# Nanobody design against the copper chaperone CopZ

Target, CopZ from the Terrabacteria group: MRVRLQLAGMSCQHCVRAVTQALQGIAGVHAAEVSLEPQEAWVDYDPDQASLEAMRAAVEAEGYQVVAVDPVEG

Starting nanobody, numbered sequentially like the target: QVQLQESGGGLVQAGGSLRLSCAAAGRTSSLSAMGWFRQAPGKEREFVGTMGLTGGRTYYADSVKGRFIISRDNAKNTVYLQMNSLKPEDTAVYYCAAGDVITYSERYYSYWGQGTQVTVSS

Co-folded model of the target and the binder:
């Protein structure tokens, strides 16, 4: 499955790297691609292993916000 | 070190199409984005579009949306800019750029090609 996370609070490439690593570290996340401008992440994941709640928690643990979650129809 | 080499520039009539190529060589594993900027005579260099190299997500300046398409060769570190419905105001030197973050801001792009001239005649 794929989801777009709209993000807030990132200001530099270090922020992008931190969020990328946090999302990629979730079991069941196959890929995460994070953009500084626009502030967003595209995440490919196995919904049986990874959850949207886990993604939000990982982003918030790095000090950033998930301001919207947009499911991507295949 | 990453080396970028553009090709495909030239003269084209308004309404026409042109495809630019940018080949990346060297230590490309740290790159997250490859994109295109352009500079018309007497103007500041401006963002055209960029592609995330992990997931292939593309982003475009409003002035080119729907007319320009960024793609890549799956087998090579080559990114393309397909320019359709060209207008005289698209006349510029086009630069390929690469960096470690997906963004509109040129300051985050550490590697640049030499530029290729695109001239759109009326």
């Amino acid at each position: 499955m794929r989801v777009r996370l709209q993000l807030a609070g990132m200001s530099c490439q270090h922020c992008v790297r931190a969020v990328t690593q946090a999302l990629q570290g979730i079991a069941g996340v196959h890929a995460a691609e994070v953009s500084l401008e626009p502030q967003e992440a595209w995440v490919d994941y196995d919904p049986d292993q990874a959850s949207l709640e886990a993604m939000r928690a990982a982003v918030e643990a790095e000090g950033y916000q998930v301001v919207a979650v947009d499911p991507v129809e295949g | 070190q990453v080396q970028l080499q553009e090709s495909g520039g030239g003269l084209v009539q308004a309404g026409g199409s042109l495809r630019l190529s940018c080949a990346a060589a060297g230590r490309t594993s740290s790159l997250s984005a490859m994109g295109w900027f352009r500079q018309a005579p007497g103007k500041e260099r401006e963002f055209v579009g960029t592609m995330g190299l992990t997931g292939g997500r593309t982003y475009y300046a409003d002035s080119v949306k729907g007319r320009f398409i960024i793609s890549r060769d799956n087998a090579k570190n080559t990114v393309y800019l397909q320019m359709n419905s060209l207008k005289p105001e698209d006349t510029a030197v086009y630069y390929c750029a690469a960096g470690d973050v997906i963004t509109y801001s040129e300051r985050y792009y550490s590697y640049w090609g030499q530029g290729t001239q695109v001239t759109v005649s009326s």

All structures and binding outcomes here come from computation, and none was measured experimentally.

## 1. Gly55Ser/Ile102Met

The binder's Gly55, in CDR2, hydrogen-bonded through its backbone to the target's Glu33. Ile102, in CDR3, packed against target Glu33 and Ser35 and made backbone hydrogen bonds along Ser35, Leu36 and Glu37. Predicted binding was much weaker, and the starting design remained the parent sequence. No reliable pose emerged. Flexible methionine may have supported the backbone pairing less well than β-branched isoleucine, but the substitutions were not separated.

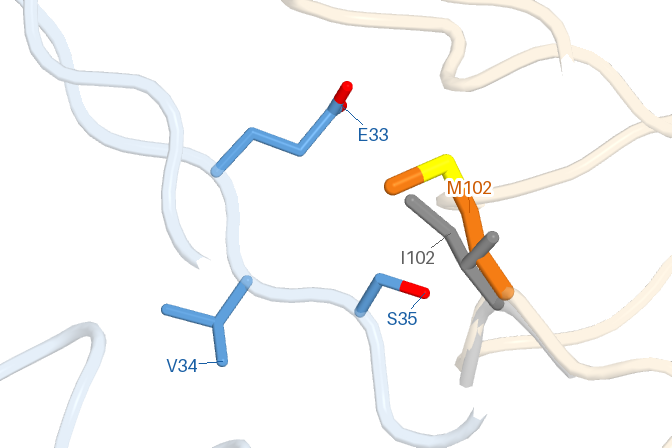
Ile102Met beside target Glu33, Val34 and Ser35, with the old side chain gray, the new one orange and target residues blue. These views use one predicted model apiece and draw its polar contacts as dashes; the discussion ignores those that don't recur across predictions.

## 2. Thr54Val/Tyr108Gly

Thr54 packed against the target's Glu33 and bonded to it through the backbone, while Tyr108 in CDR3 rested on target Gln13 and Leu36. The variant came out behind in the prediction. Val54 preserved threonine's contacts, but Gly108 made no lasting contact and the binder's Ser105 lost a hydrogen bond to target Glu37. Removing the aromatic ring was the likelier cause, though unproven.

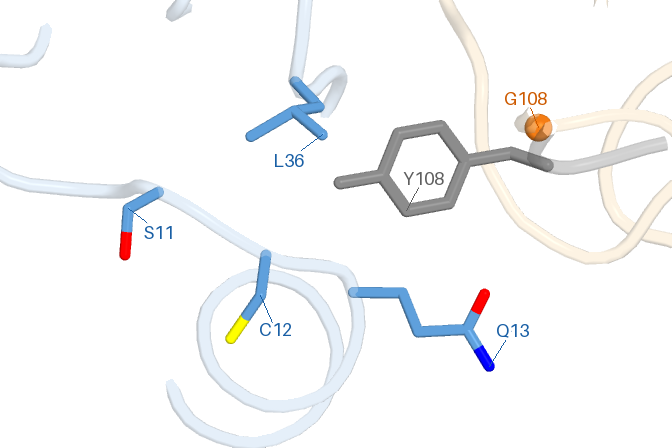
Tyr108Gly near target Ser11, Cys12, Gln13 and Leu36.

## 3. Thr103Lys

Thr103 in CDR3 hydrogen-bonded to the target's Glu37. Lysine was predicted to destabilize the complex severely, leaving its placement uncertain. Although its charge complements glutamate, its long side chain probably could not replace a short hydroxyl at close range.

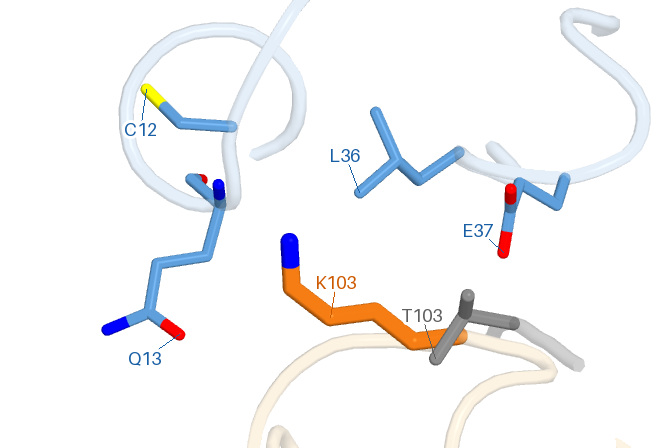
Thr103Lys overlaid on the parent pose, with target Gln13, Leu36 and Glu37.

## 4. Gly52Phe/Arg57Phe

In CDR2, Gly52 only grazed the target's Glu33, and Arg57 lay against target Trp42, near the like-charged Arg2. This variant was a far poorer predicted binder, with no dependable pose. Any relief of charge repulsion may have been outweighed by crowding a ring into glycine's place.

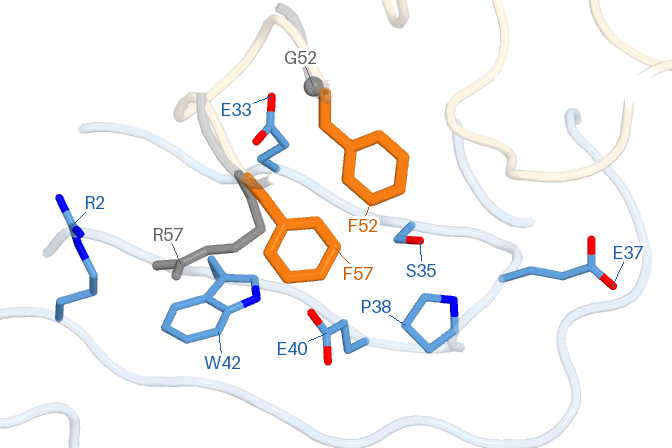
Gly52Phe/Arg57Phe overlaid on the parent pose, with target Arg2, Glu33, Glu40 and Trp42.

## 5. Thr54Glu/Ser105Asn

Thr54 sat against the target's Glu33, and Ser105 in CDR3 bonded to target Glu37 through its backbone and side chain. Together the substitutions were expected to reduce affinity sharply. Glu54 kept the backbone bond but lost the packing, Asn105 hardly reached Glu37, and the binder's Ile102 lost its backbone pairing with Glu37. Repulsion between neighboring glutamates and the loosened hold on Glu37 could each have contributed.

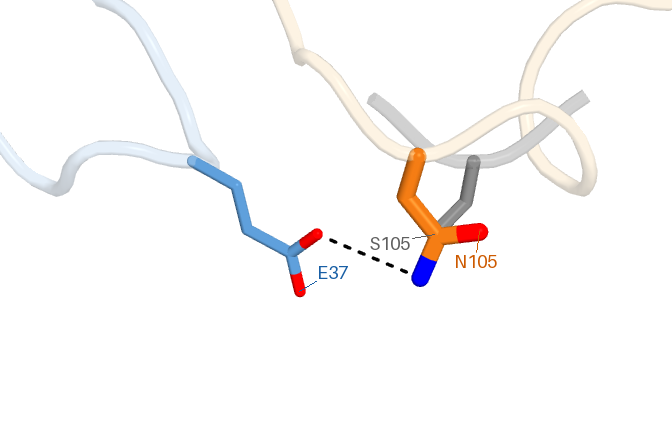
Ser105Asn beside target Glu37.

## 6. Tyr108Arg

Tyr108 covered the target's Gln13 and Leu36. With arginine there, predicted binding was much weaker and no convincing complex formed. A flexible, charged side chain was presumably a poor substitute for a flat ring beside leucine.

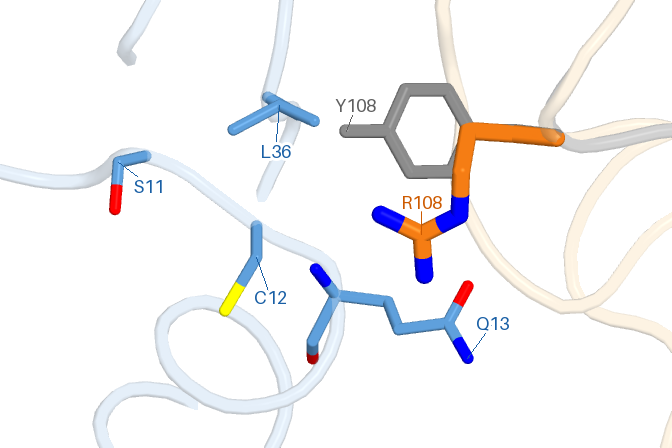
Tyr108Arg overlaid on the parent pose, near target Cys12, Gln13 and Leu36.

## 7. Tyr59Leu

Tyr59 in CDR2 packed against the target's Pro38 and Glu40 and hydrogen-bonded to Glu40. Leucine came out far behind in the prediction. It retained only the Pro38 contact, and the binder's Ile102 lost its backbone bond to target Glu37. The binder's Arg57 gained contacts with target Glu33, Ser35 and Glu40, which did not compensate. Tyrosine probably suited this spot by offering a ring to proline and a hydroxyl to glutamate.

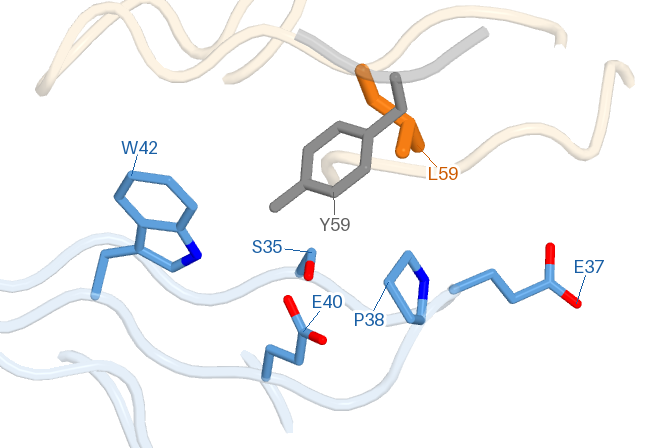
Tyr59Leu with target Glu37, Pro38 and Glu40.

## 8. Leu53Gly

Leu53 in CDR2 made only glancing contact with the target's Glu33. Glycine was predicted to destabilize the complex. The contact stayed marginal, and the binder's Arg57 even gained a backbone bond to Glu33, so contacts did not explain the result. Glycine may have loosened the loop.

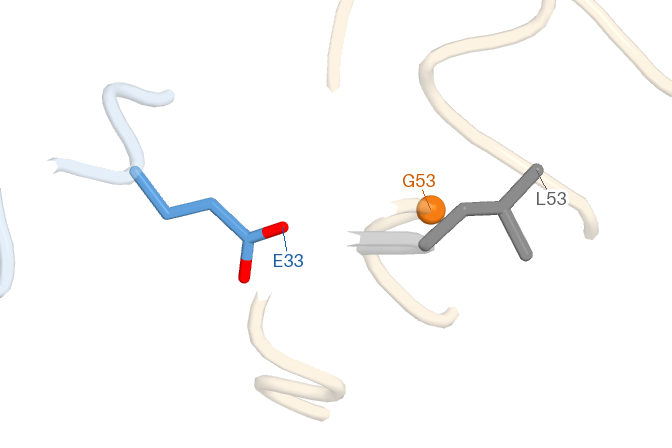
Leu53Gly near target Glu33.

## 9. Ser105Thr

Ser105 held the target's Glu37 through backbone and side-chain hydrogen bonds. Predicted binding was stronger with threonine, and this variant became the parent sequence. The contacts were unchanged and so offered no explanation. The added methyl group may have steadied the hydroxyl in a useful orientation.

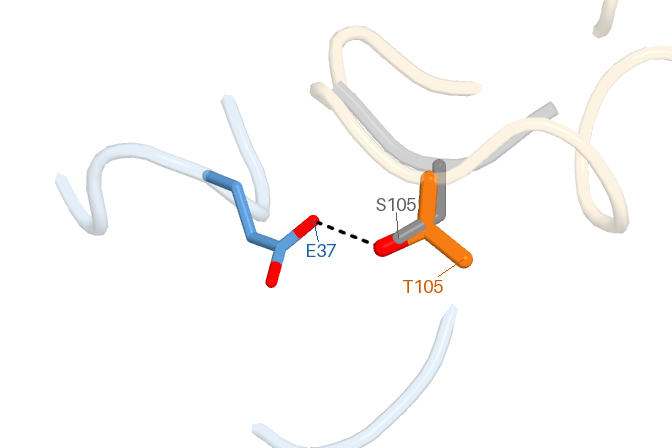
Ser105Thr beside target Glu37.

## 10. Gly55Leu

Gly55 touched the target only through its backbone bond to Glu33. Leucine was expected to enhance affinity and joined Thr105 in the parent sequence. It kept that bond and added packing against target Glu33 and Trp42. The binder's Leu53 gained a backbone bond to Glu33, while Thr54 and Ile102 recovered contacts seen in the starting design. A neutral, hydrophobic side chain probably covered exposed tryptophan surface and helped seat CDR2 against the target's strands.

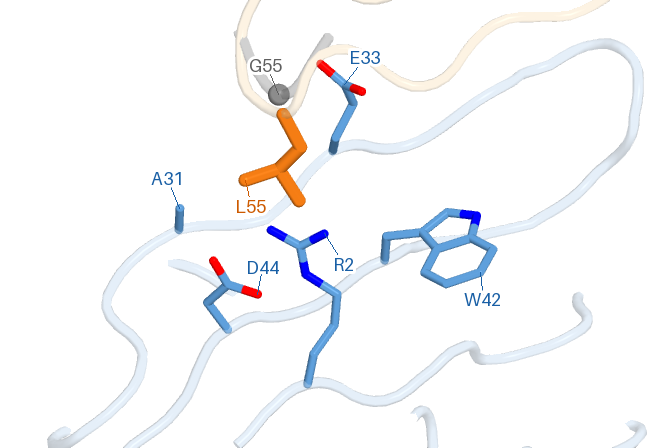
Gly55Leu with target Arg2, Glu33, Trp42 and Asp44.

## 11. Leu55Asp/Thr105His

Leu55 packed on the target's Glu33 and Trp42, and Thr105 bonded to target Glu37. Replacing both gave a much poorer predicted binder that could not be placed reliably. Aspartate would bring negative charge toward Glu33, and histidine might be too bulky beside Glu37, but their effects could not be separated.

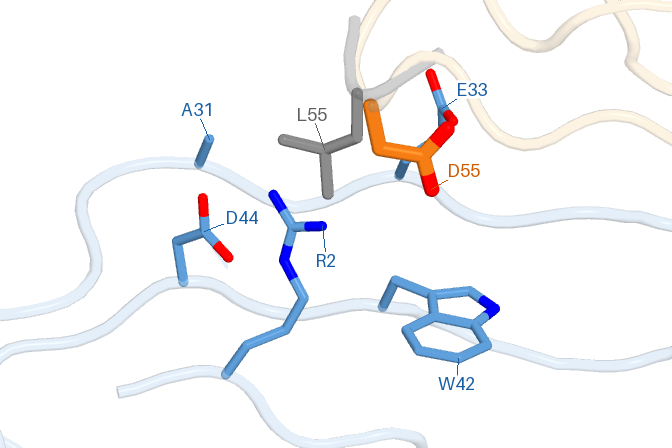
Leu55Asp overlaid on the parent pose, with target Glu33, Trp42 and Asp44.

## 12. Gly52Gln

Gly52 lay at the fringe of contact with the target's Glu33. Glutamine was predicted to destabilize the complex greatly, and no trustworthy pose resulted. This single substitution suggested that the position lacked room for a sizeable side chain, or needed glycine's backbone freedom.

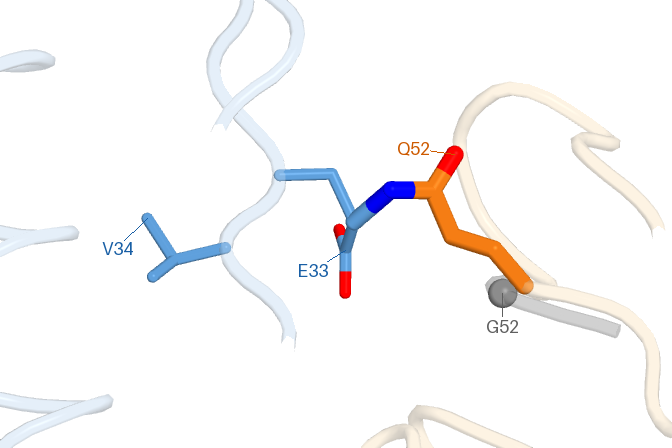
Gly52Gln near target Glu33 and Val34.

## 13. Gly52Arg

The same glycine, just brushing the target's Glu33, was replaced with arginine. The variant fell far behind in the prediction, again without a settled pose. Aromatic, polar and positive replacements had now fared alike, pointing to space or loop shape rather than charge.

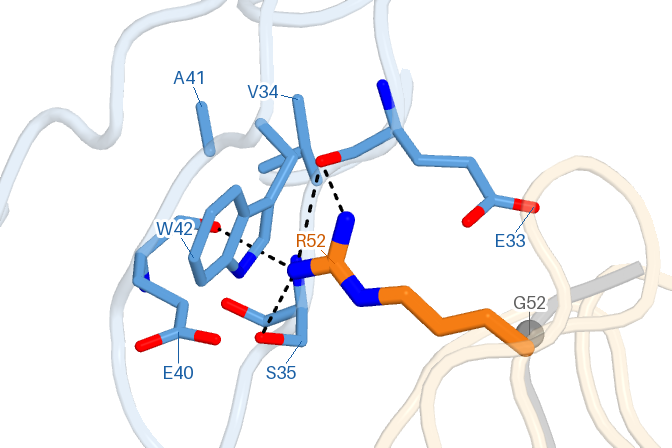
Gly52Arg with target Glu33, Ser35, Glu40 and Trp42.

## 14. Tyr108Trp

Tyr108 lay across the target's Gln13 and Leu36. Tryptophan was expected to reduce affinity. It kept that packing and also reached target Cys12, but the binder's Ile102 lost its backbone bond to target Ser35. The larger ring may have nudged CDR3 out of position, costing more than the extra contact gained.

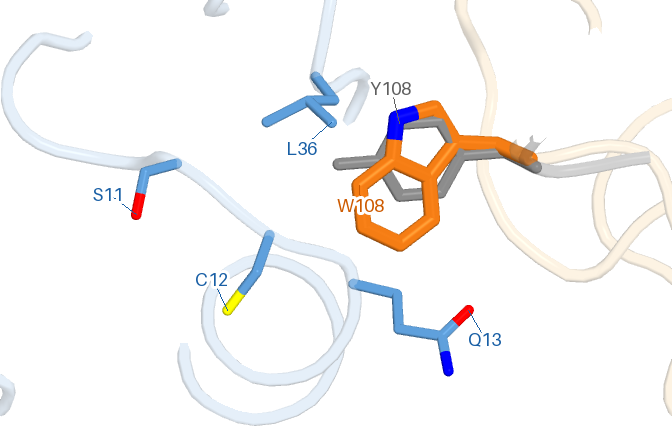
Tyr108Trp with target Cys12, Gln13 and Leu36.

## 15. Gly99Ala/Arg107Asp

Neither Gly99 nor Arg107, both in CDR3, contacted the target consistently. The variant came out ahead in the prediction, and both substitutions entered the parent sequence. The new residues also stayed off the target, but the binder's Tyr108 gained a hydrogen bond to the backbone of target Ser11. The benefit was probably indirect, perhaps through loop shape, and could not be assigned to either substitution.

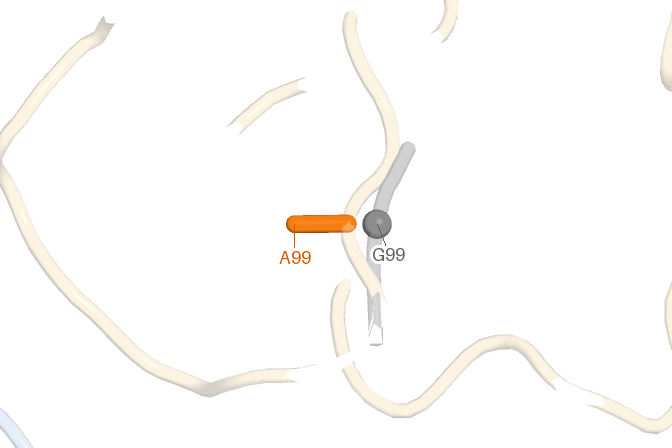
Gly99Ala, with no target residue near enough to draw.

## 16. Ile102Thr/Tyr108Ile

Ile102 packed against the target's Glu33 and Ser35 and bonded along Ser35 to Glu37. Tyr108 touched target Ser11, Gln13 and Leu36. Predicted binding was far weaker, with no credible pose. Threonine kept β-branching but gave up hydrophobic bulk, while isoleucine lacked tyrosine's ring and hydroxyl, so either could have been responsible.

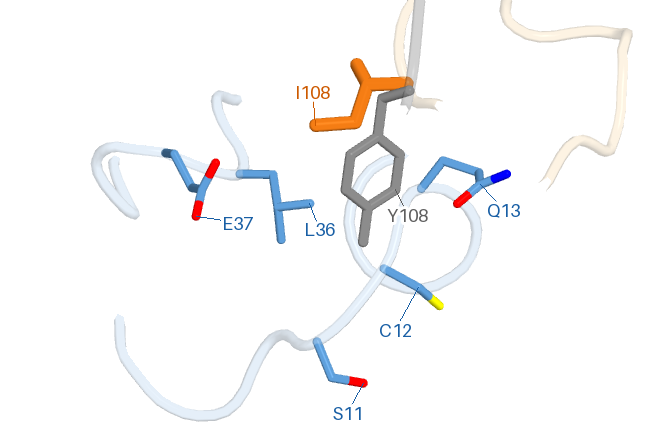
Tyr108Ile overlaid on the parent pose, with target Ser11, Gln13 and Leu36.

## 17. Leu55Arg

Leu55 rested against the target's Glu33 and Trp42. Arginine made the nanobody a much poorer predicted binder. It kept those contacts and formed a salt bridge with target Asp44, but also pressed against the target's positively charged Arg2, and the binder's Arg57 lost its backbone bond to Glu33. Repulsion and a disturbed loop probably outweighed the salt bridge.

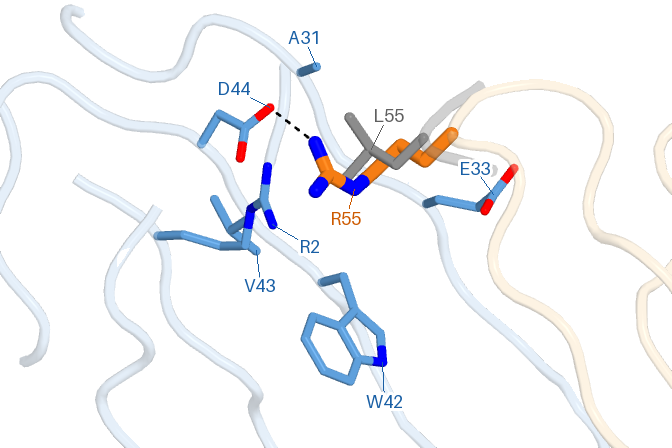
Leu55Arg with target Arg2, Glu33, Trp42 and Asp44.

## What CopZ wants from a binder

The best design came from variant 15 and carried Gly55Leu/Gly99Ala/Ser105Thr/Arg107Asp. Its predicted binding was much stronger than that of the starting nanobody, and its interface was modelled with confidence.

Final sequence: QVQLQESGGGLVQAGGSLRLSCAAAGRTSSLSAMGWFRQAPGKEREFVGTMGLTLGRTYYADSVKGRFIISRDNAKNTVYLQMNSLKPEDTAVYYCAAADVITYTEDYYSYWGQGTQVTVSS

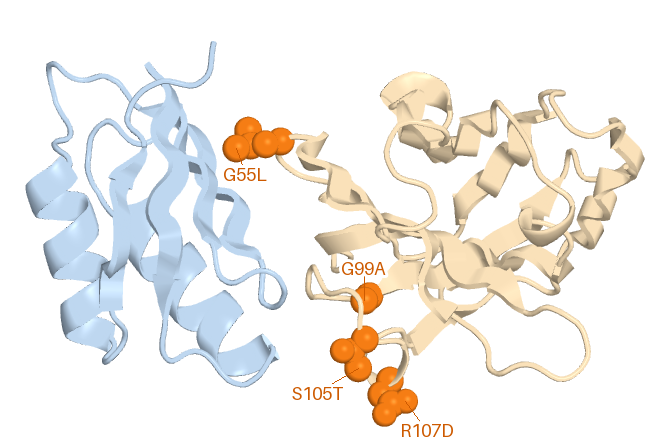
The final complex, with the target pale blue, the binder pale orange and side chains that differ from the start as orange spheres.

The predictions favored a binder that followed the target from Glu33 to Glu37. Binder residues 53, 54, 55 and 57 made backbone bonds to Glu33, and Ile102 bonded along Ser35 to Glu37, although isoleucine was never replaced alone. Short hydroxyl side chains at binder positions 103 and 105 suited Glu37.

Around this core, the predictions favored neutral, hydrophobic Leu55 against target Trp42, Tyr59 against target Pro38 and Glu40, and Tyr108 against target Ser11, Gln13 and Leu36. The binder's Val101 packed on target Gln13, Val16 and Leu36, and Asp100 formed a salt bridge with target Arg17, but neither was varied. Ala99 and Asp107 were favored as a pair, away from the contact surface.

The predictions argued against bulk at binder position 52, glycine at 53, and replacing either interface tyrosine at 59 or 108, even with a larger ring at 108. They also argued against adding positive charge simply because the target was acidic nearby: lysine at 103 and arginine at 52 or 55 all greatly weakened predicted binding.